# Reshaping a nanobody against a NIPSNAP domain

The target was a NIPSNAP domain-containing protein from Actinomycetes, and the sequence used may be a single domain of it. The site combined a helical surface, where acidic residues flank a hydrophobic patch, with neighboring strands and loops.

Target sequence: MIYELREYTVIPGRMPELVKRFNEYTLRLFKKHDIDCVFCTLTAIGENSHNELIYVVRFESSADRDEKWTTFVADPEWVEALELSEKAAGGPLVSSIRNRILSSAAFE

Starting nanobody (VHH): QLQLVESGGGLVQAGGSMRLSCAASGTIKNFRMGWHRQAPGKQRELVAKIIAEHTTYDDSVKGRFTISRDNTKNTVYLQMNSLKVEDTAVYYCAAYDYLNTGKEYWGQGTQVTVSS

Predicted starting complex, target first:
Amino acid sequence: MIYELREYTVIPGRMPELVKRFNEYTLRLFKKHDIDCVFCTLTAIGENSHNELIYVVRFESSADRDEKWTTFVADPEWVEALELSEKAAGGPLVSSIRNRILSSAAFE
Amino acid sequence: QLQLVESGGGLVQAGGSMRLSCAASGTIKNFRMGWHRQAPGKQRELVAKIIAEHTTYDDSVKGRFTISRDNTKNTVYLQMNSLKVEDTAVYYCAAYDYLNTGKEYWGQGTQVTVSS
Repeated sequence: MIYELREYTVIPGRMPELVKRFNEYTLRLFKKHDIDCVFCTLTAIGENSHNELIYVVRFESSADRDEKWTTFVADPEWVEALELSEKAAGGPLVSSIRNRILSSAAFE
Repeated sequence: QLQLVESGGGLVQAGGSMRLSCAASGTIKNFRMGWHRQAPGKQRELVAKIIAEHTTYDDSVKGRFTISRDNTKNTVYLQMNSLKVEDTAVYYCAAYDYLNTGKEYWGQGTQVTVSS
């Protein structure tokens, strides 16, 4: 099992549209493509509070991750979600993304 | 950092054809790729974009221009047919990494001049 932490820096004013895209498209499409979303949250306090969405997805391996992201981004429903959200907001919703690939360890 | 280098521009007669290429320094398979143009005294405008196999065109070029990509060569193309004098502009390749970085990358541009 590997985990991917994803941190979206959201363009000011566009967080509502990003949350809407997640609720109406992204989370459902994760399920469609067997991308296990562990949690999805907004940064309440700290660096980039109010303008940061953080989520974690889980994959069986690096190969599993590559395959699933490839099929996800090629899905016409995802392309539609991206286009509709950007049209509603007047451009991209996110100015940057950070990600880390994390491994499990035996923690007790 | 992704680098983009355009090529294939030049002088062409109205009614002619030209193919632009954009070579990327790395993988582009998960990028939104696009061509923009800027005519003298005008704002830069979107010409065509492609996400995976989904293409979108400005109305002024529909039916005449075709965007395509070859992910194995990390290259994007713009096939321009039935060229008009008003297509004269500097053409820019753009890449948007909506999956991994959320950043946009631009090439230096290539001049296309359509003579009557």

None of these nanobodies was made or assayed, and all structures and outcomes are predictions. Each design was compared with the parent sequence, the best one up to that point. Residues are numbered sequentially along each chain, without an antibody scheme, and all replacements are in the nanobody.

## 1. I51L and Y98F

Ile51 in CDR2 rested against target Val79, and Tyr98 in CDR3 against target Val73 and Leu82. The double replacement ranked better and became the parent sequence. Leu51 kept its contact, Phe98 additionally reached target Trp78, and nanobody His54 gained contact with target Pro76 and a hydrogen bond to the Ala74 backbone. A ring without a hydroxyl may suit this hydrophobic patch, although neither replacement was tried alone.

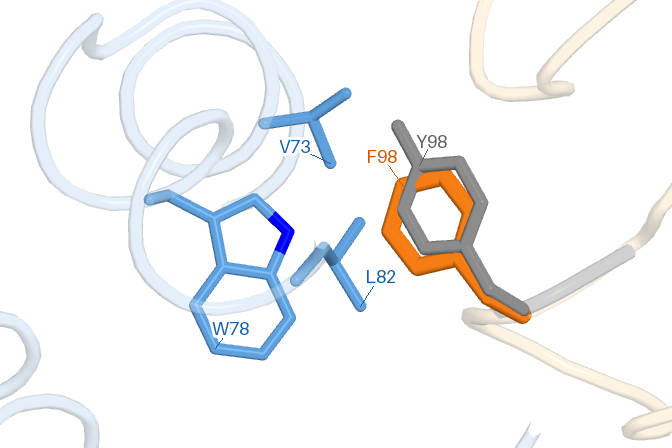
Y98F beside target Val73, Trp78 and Leu82, with the old side chain gray, the new one orange and the target residues blue. Dashes in these pictures mark polar contacts in a single prediction; the description keeps to bonds found in a majority of the models.

## 2. R32Q and K49S

Arg32 in CDR1 and Lys49 in CDR2 formed salt bridges with target Glu86 and Glu83, respectively. With both replaced, the modelled interaction got much weaker. Neither Gln32 nor Ser49 held a lasting contact, suggesting that at least one of these glutamates needed a long, positively charged partner.

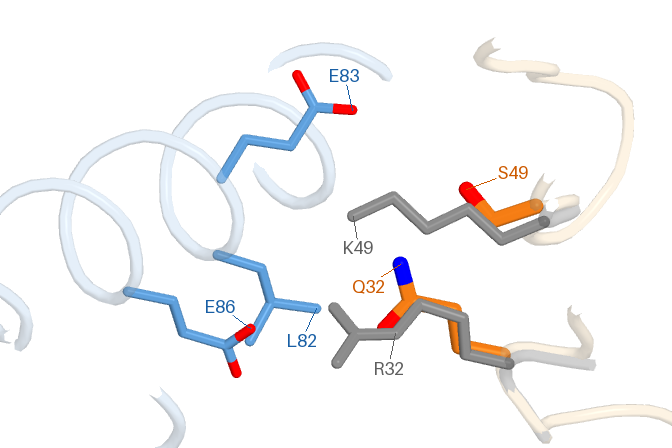
R32Q and K49S with target Leu82, Glu83 and Glu86.

## 3. F98Y and L99H

In CDR3, Phe98 lay against target Val73, Trp78 and Leu82, while Leu99 touched target Trp69 and hydrogen-bonded through its backbone to target Arg6. This design ranked far worse. His99 kept both interactions and added Val73, but Tyr98 lost Trp78. Nanobody Asn30 also left target Val73, and His54 left target Ala74 and Pro76. Putting more polar groups on the hydrophobic patch was probably costly.

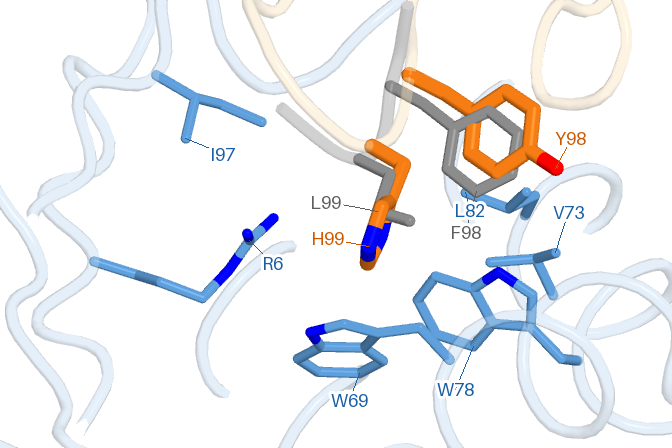
F98Y and L99H among target Arg6, Trp69, Val73, Trp78 and Leu82.

## 4. A52F

Ala52 in CDR2 sat against target Ala74. Phenylalanine here was predicted to be deleterious. The ring reached target Val73 as well, but the salt bridge from nanobody Lys29 to target Asp66 disappeared, and His54 exchanged target Ala74 and Pro76 for Glu83. The extra bulk seems to have displaced useful contacts nearby.

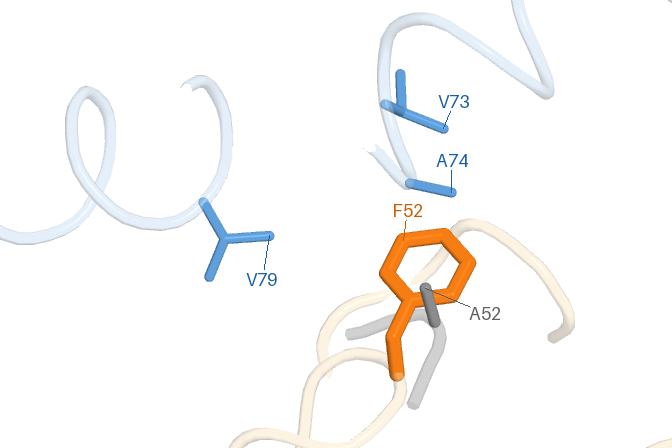
A52F near target Val73, Ala74 and Val79.

## 5. G102S

Gly102 in CDR3 only grazed the target from Val94 to Ile97. Serine was predicted to be neutral and was not kept. It hydrogen-bonded to the backbone of target Val94 and lay against Val94, Ser96 and Ile97, gains perhaps offset by the cost of burying a hydroxyl or restricting the backbone.

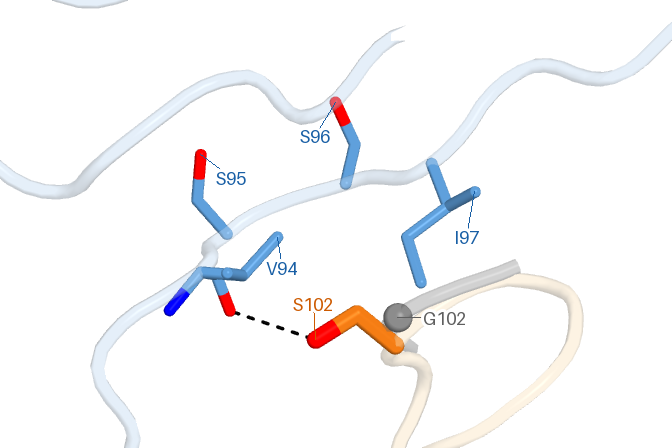
G102S alongside target Val94, Ser95, Ser96 and Ile97.

## 6. M33V and T56K

Neither Met33 in CDR1 nor Thr56 in CDR2 was in regular contact with the target. On replacing them, the modelled interaction got stronger, and both changes entered the parent sequence. Val33 stayed off the interface, and Lys56 just brushed target Glu83. A positive charge near the acidic helix may have helped, or valine may have adjusted the loop, but the contacts did not settle it.

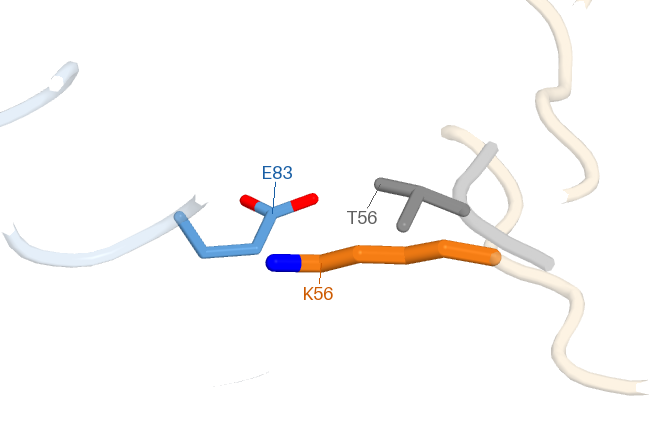
T56K near target Glu83.

## 7. G102Y

Tyrosine replaced Gly102, which still skimmed target Val94 through Ile97. The design ranked far worse. The ring did contact target Val94, Ser96 and Ile97, but since serine had been tolerated, the likely problem was too much bulk beside the strand.

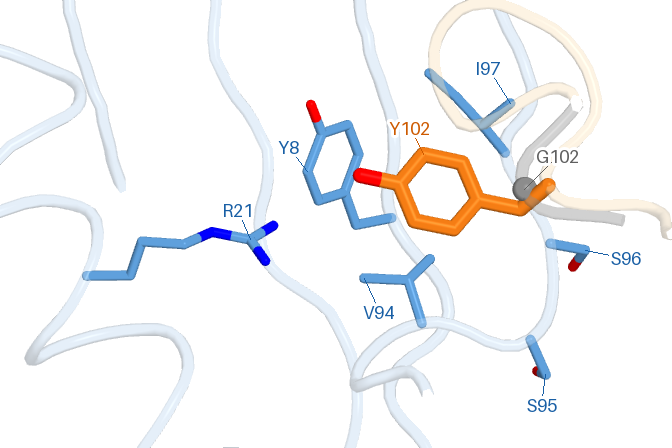
G102Y with target Tyr8, Arg21 and Val94 through Ile97.

## 8. R32N and G102Y

The same replacement of Gly102, beside the target strand, was paired with asparagine in place of Arg32, the partner of target Glu86. Together they were predicted to be strongly deleterious. No reliable binding geometry emerged, so new contacts could not be read, though lost charge and crowding were plausible causes.

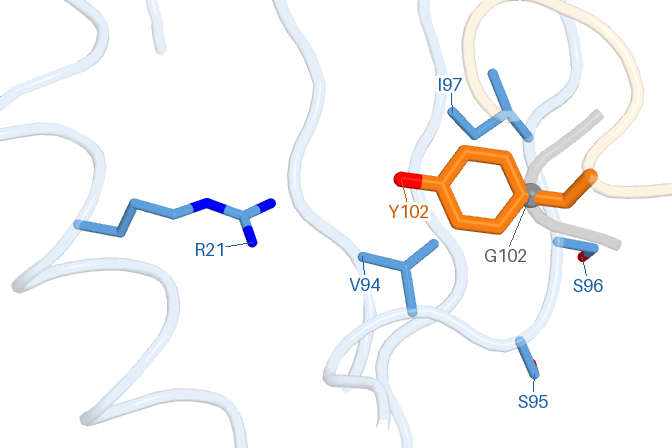
G102Y drawn with target Arg21 and Val94 through Ile97.

## 9. N30L

Asn30 in CDR1 leaned on target Val73. With leucine the design ranked about the same, and the parent sequence stood. Leu30 kept Val73 and added target Thr70, a contact perhaps too peripheral to matter.

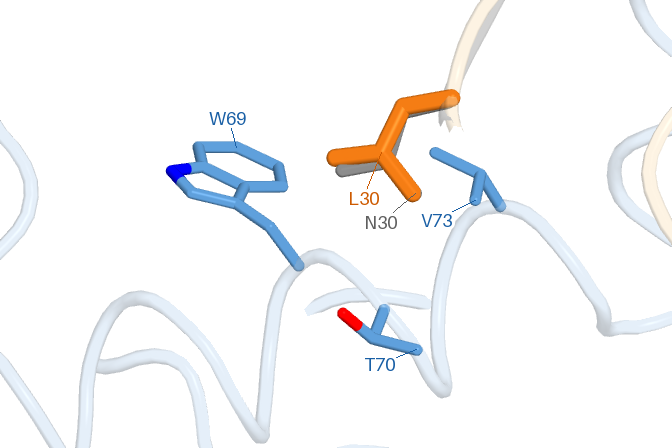
N30L beside target Trp69, Thr70 and Val73.

## 10. E53G

Glu53 in CDR2 had no consistent partner on the target. Removing its side chain left the modelled interaction essentially unchanged, and the replacement was not carried forward. Gly53 found no partner either, as expected of a position contributing little to the interface.

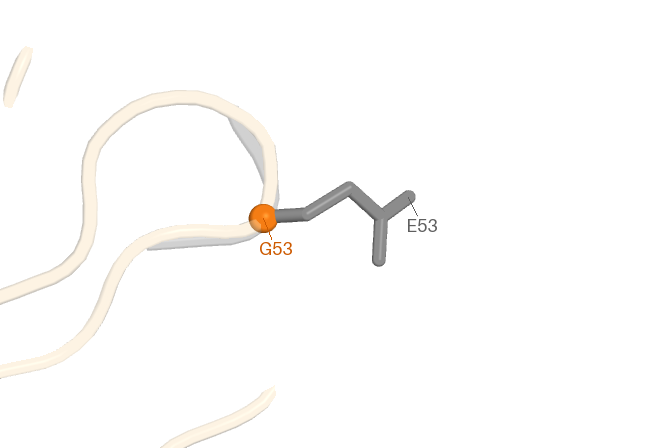
E53G, with no target residue close enough to be drawn.

## 11. R32L and H54Y

Arg32 paired with target Glu86, while His54 in CDR2 hydrogen-bonded to the target's Ala74 backbone and touched its Pro76 and Val79. Replacing both made the modelled interaction much weaker. Leu32 fell out of contact, and Tyr54 kept only Val79. Nanobody Leu99 gained target Val73, but Tyr96 lost target Pro92. The missing salt bridge and hydrogen bond could each have contributed.

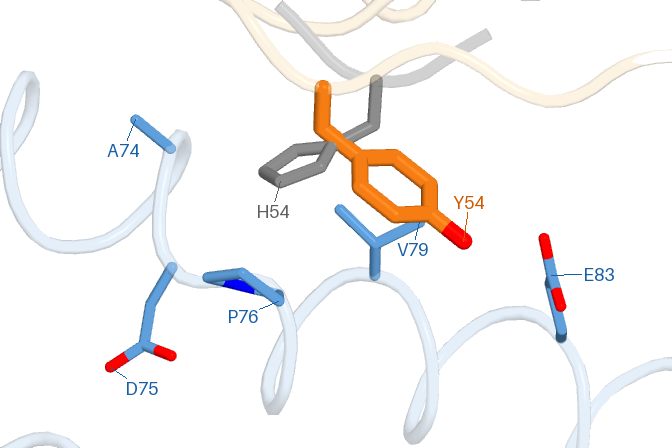
H54Y with target Ala74, Asp75, Pro76, Val79 and Glu83.

## 12. K29S and H54L

Lys29 in CDR1 made a salt bridge with target Asp66, and His54 engaged target Ala74, Pro76 and Val79. This design ranked worse. Ser29 no longer reached the target, and Leu54 retained Pro76 and Val79 but could not supply the hydrogen bond. Nonpolar contact, including a new one between nanobody Leu99 and target Val73, apparently did not repay the polar losses.

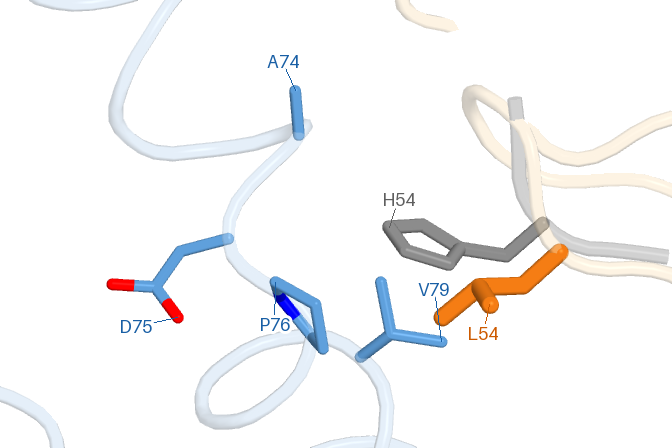
H54L near target Ala74, Asp75, Pro76 and Val79.

## 13. N30W and R32L

Within CDR1, Asn30 touched target Val73 and Arg32 bridged to target Glu86. The replacements were predicted to be strongly deleterious. Trp30 kept Val73 and hydrogen-bonded to target Thr70, but Leu32 was disengaged and nanobody Tyr96 again lost target Pro92. Loss of the arginine, shared with other large declines, was the likelier cause.

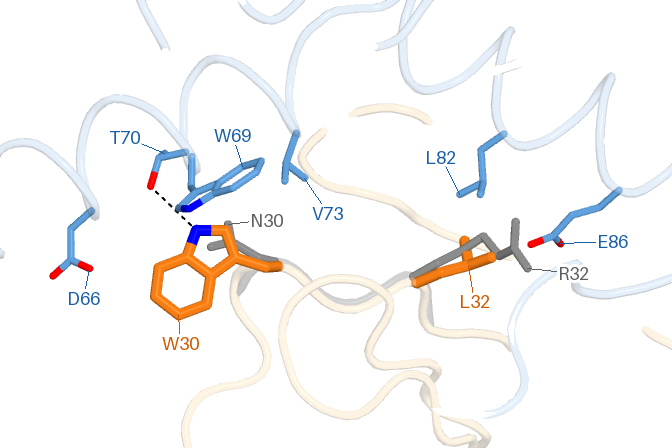
N30W and R32L with target Asp66, Trp69, Thr70, Val73, Leu82 and Glu86.

## 14. T101V and G102H

Thr101 in CDR3 shared a backbone-to-backbone hydrogen bond with target Ile97, and Gly102 lightly met the same stretch. The design ranked far worse. Val101 preserved the bond, while His102 hydrogen-bonded to the target's Val94 backbone and contacted Val94, Ser96 and Ile97. Serine had made those same contacts without penalty, which pointed to histidine's size, although valine may also have contributed.

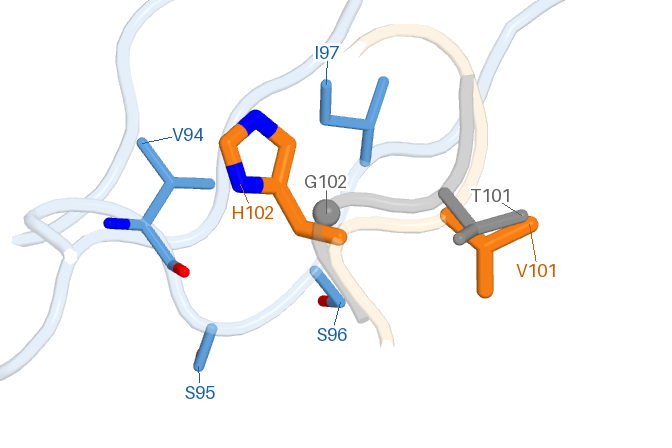
T101V and G102H alongside target Val94 through Ile97.

## 15. F31M

Phe31 in CDR1 made no persistent contact with the target. Methionine was predicted to be beneficial and joined the parent sequence. Met31 also stayed off the target, and a hydrogen bond from nanobody Asn100 to target Arg65 was lost. The contacts did not explain the gain, though a change in the internal packing of CDR1 is possible.

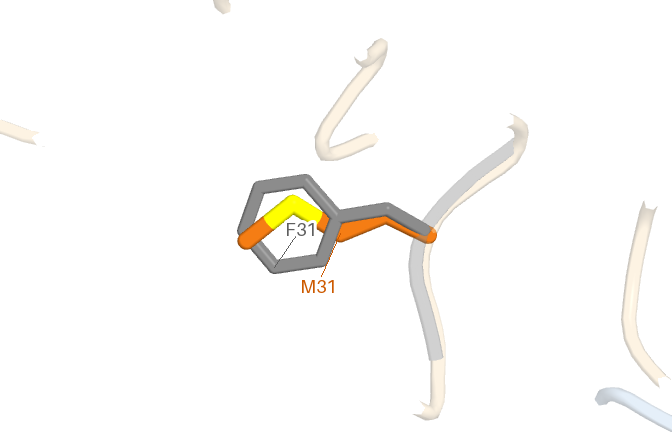
F31M, with no target residue near enough to show.

## 16. G102H

Histidine alone now replaced Gly102, at its glancing contact with target Val94 through Ile97. The modelled interaction got much weaker. His102 pressed against Val94, Ser96 and Ile97, and nanobody Thr101 lost its backbone bond to Ile97. Nanobody Leu51 and Leu99 gained target Val73, and Asn100 regained target Arg65, without compensating. A ring here probably disturbed the fit of CDR3 along the strand.

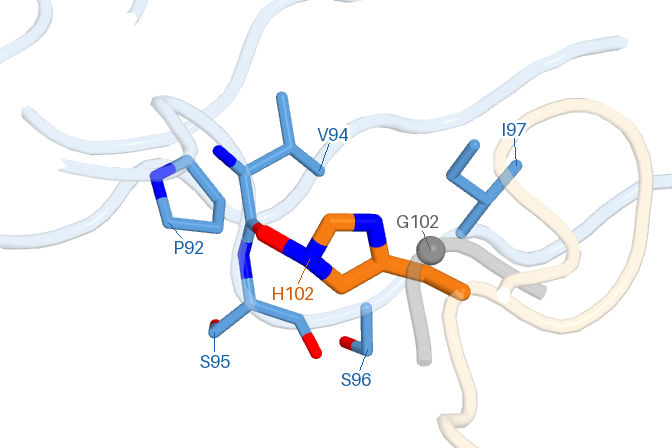
G102H with target Pro92 and Val94 through Ile97.

## 17. R32L and H54R

These replacements altered Arg32, the partner of target Glu86, and His54, which met target Ala74, Pro76 and Val79. The design ranked far worse. Leu32 made no stable contact, and Arg54 kept Pro76 and Val79 without the Ala74 hydrogen bond. Nanobody Tyr96 left target Pro92 and hydrogen-bonded to Glu86. Neither that bond nor an arginine elsewhere appeared to make up for the lost interactions.

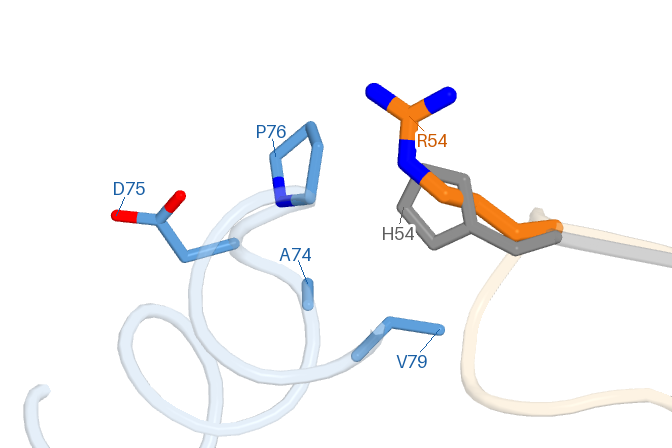
H54R beside target Ala74, Asp75, Pro76 and Val79.

## What the predictions favor

Design 15 was the best overall. It carried F31M, M33V, I51L, T56K and Y98F, ranked far better than the starting nanobody, and had a confidently predicted interface.

Final sequence: QLQLVESGGGLVQAGGSMRLSCAASGTIKNMRVGWHRQAPGKQRELVAKILAEHTKYDDSVKGRFTISRDNTKNTVYLQMNSLKVEDTAVYYCAAYDFLNTGKEYWGQGTQVTVSS

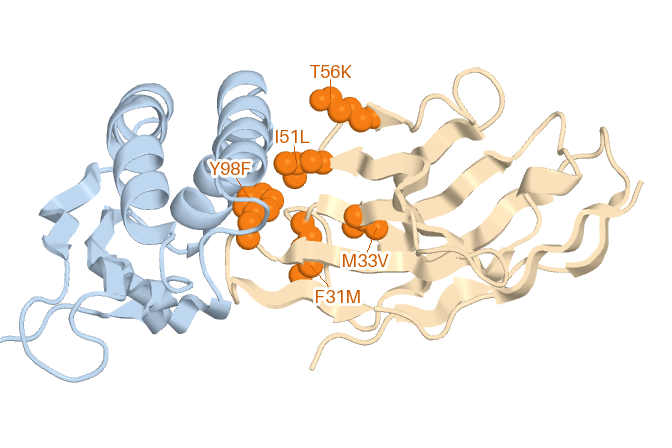
The final complex, with the target pale blue, the nanobody pale orange and the side chains that differ from the start as orange spheres.

The predictions favor a hydrophobic center: Phe98 on target Val73, Trp78 and Leu82, Leu99 on target Trp69, and Leu51 on target Val79. Around it they favor long basic side chains, with Lys29, Arg32 and Lys49 meeting target Asp66, Glu86 and Glu83, respectively. Every design lacking Arg32 ranked far worse, although it was never replaced alone.

Hydrogen bonds complete the interface: the Leu99 backbone to target Arg6, Asn100 to target Asn99, the Thr101 backbone to target Ile97, and His54 to the backbone of target Ala74. No other side chain tried at position 54 kept that last bond. Positions outside the interface also deserve attention, as F31M showed.

The predictions argue against removing the salt bridges, making positions 98 and 99 more polar together, or putting rings at positions 52 and 102, even when they add contacts. They favor keeping those two positions small, with alanine at 52 and glycine or serine at 102.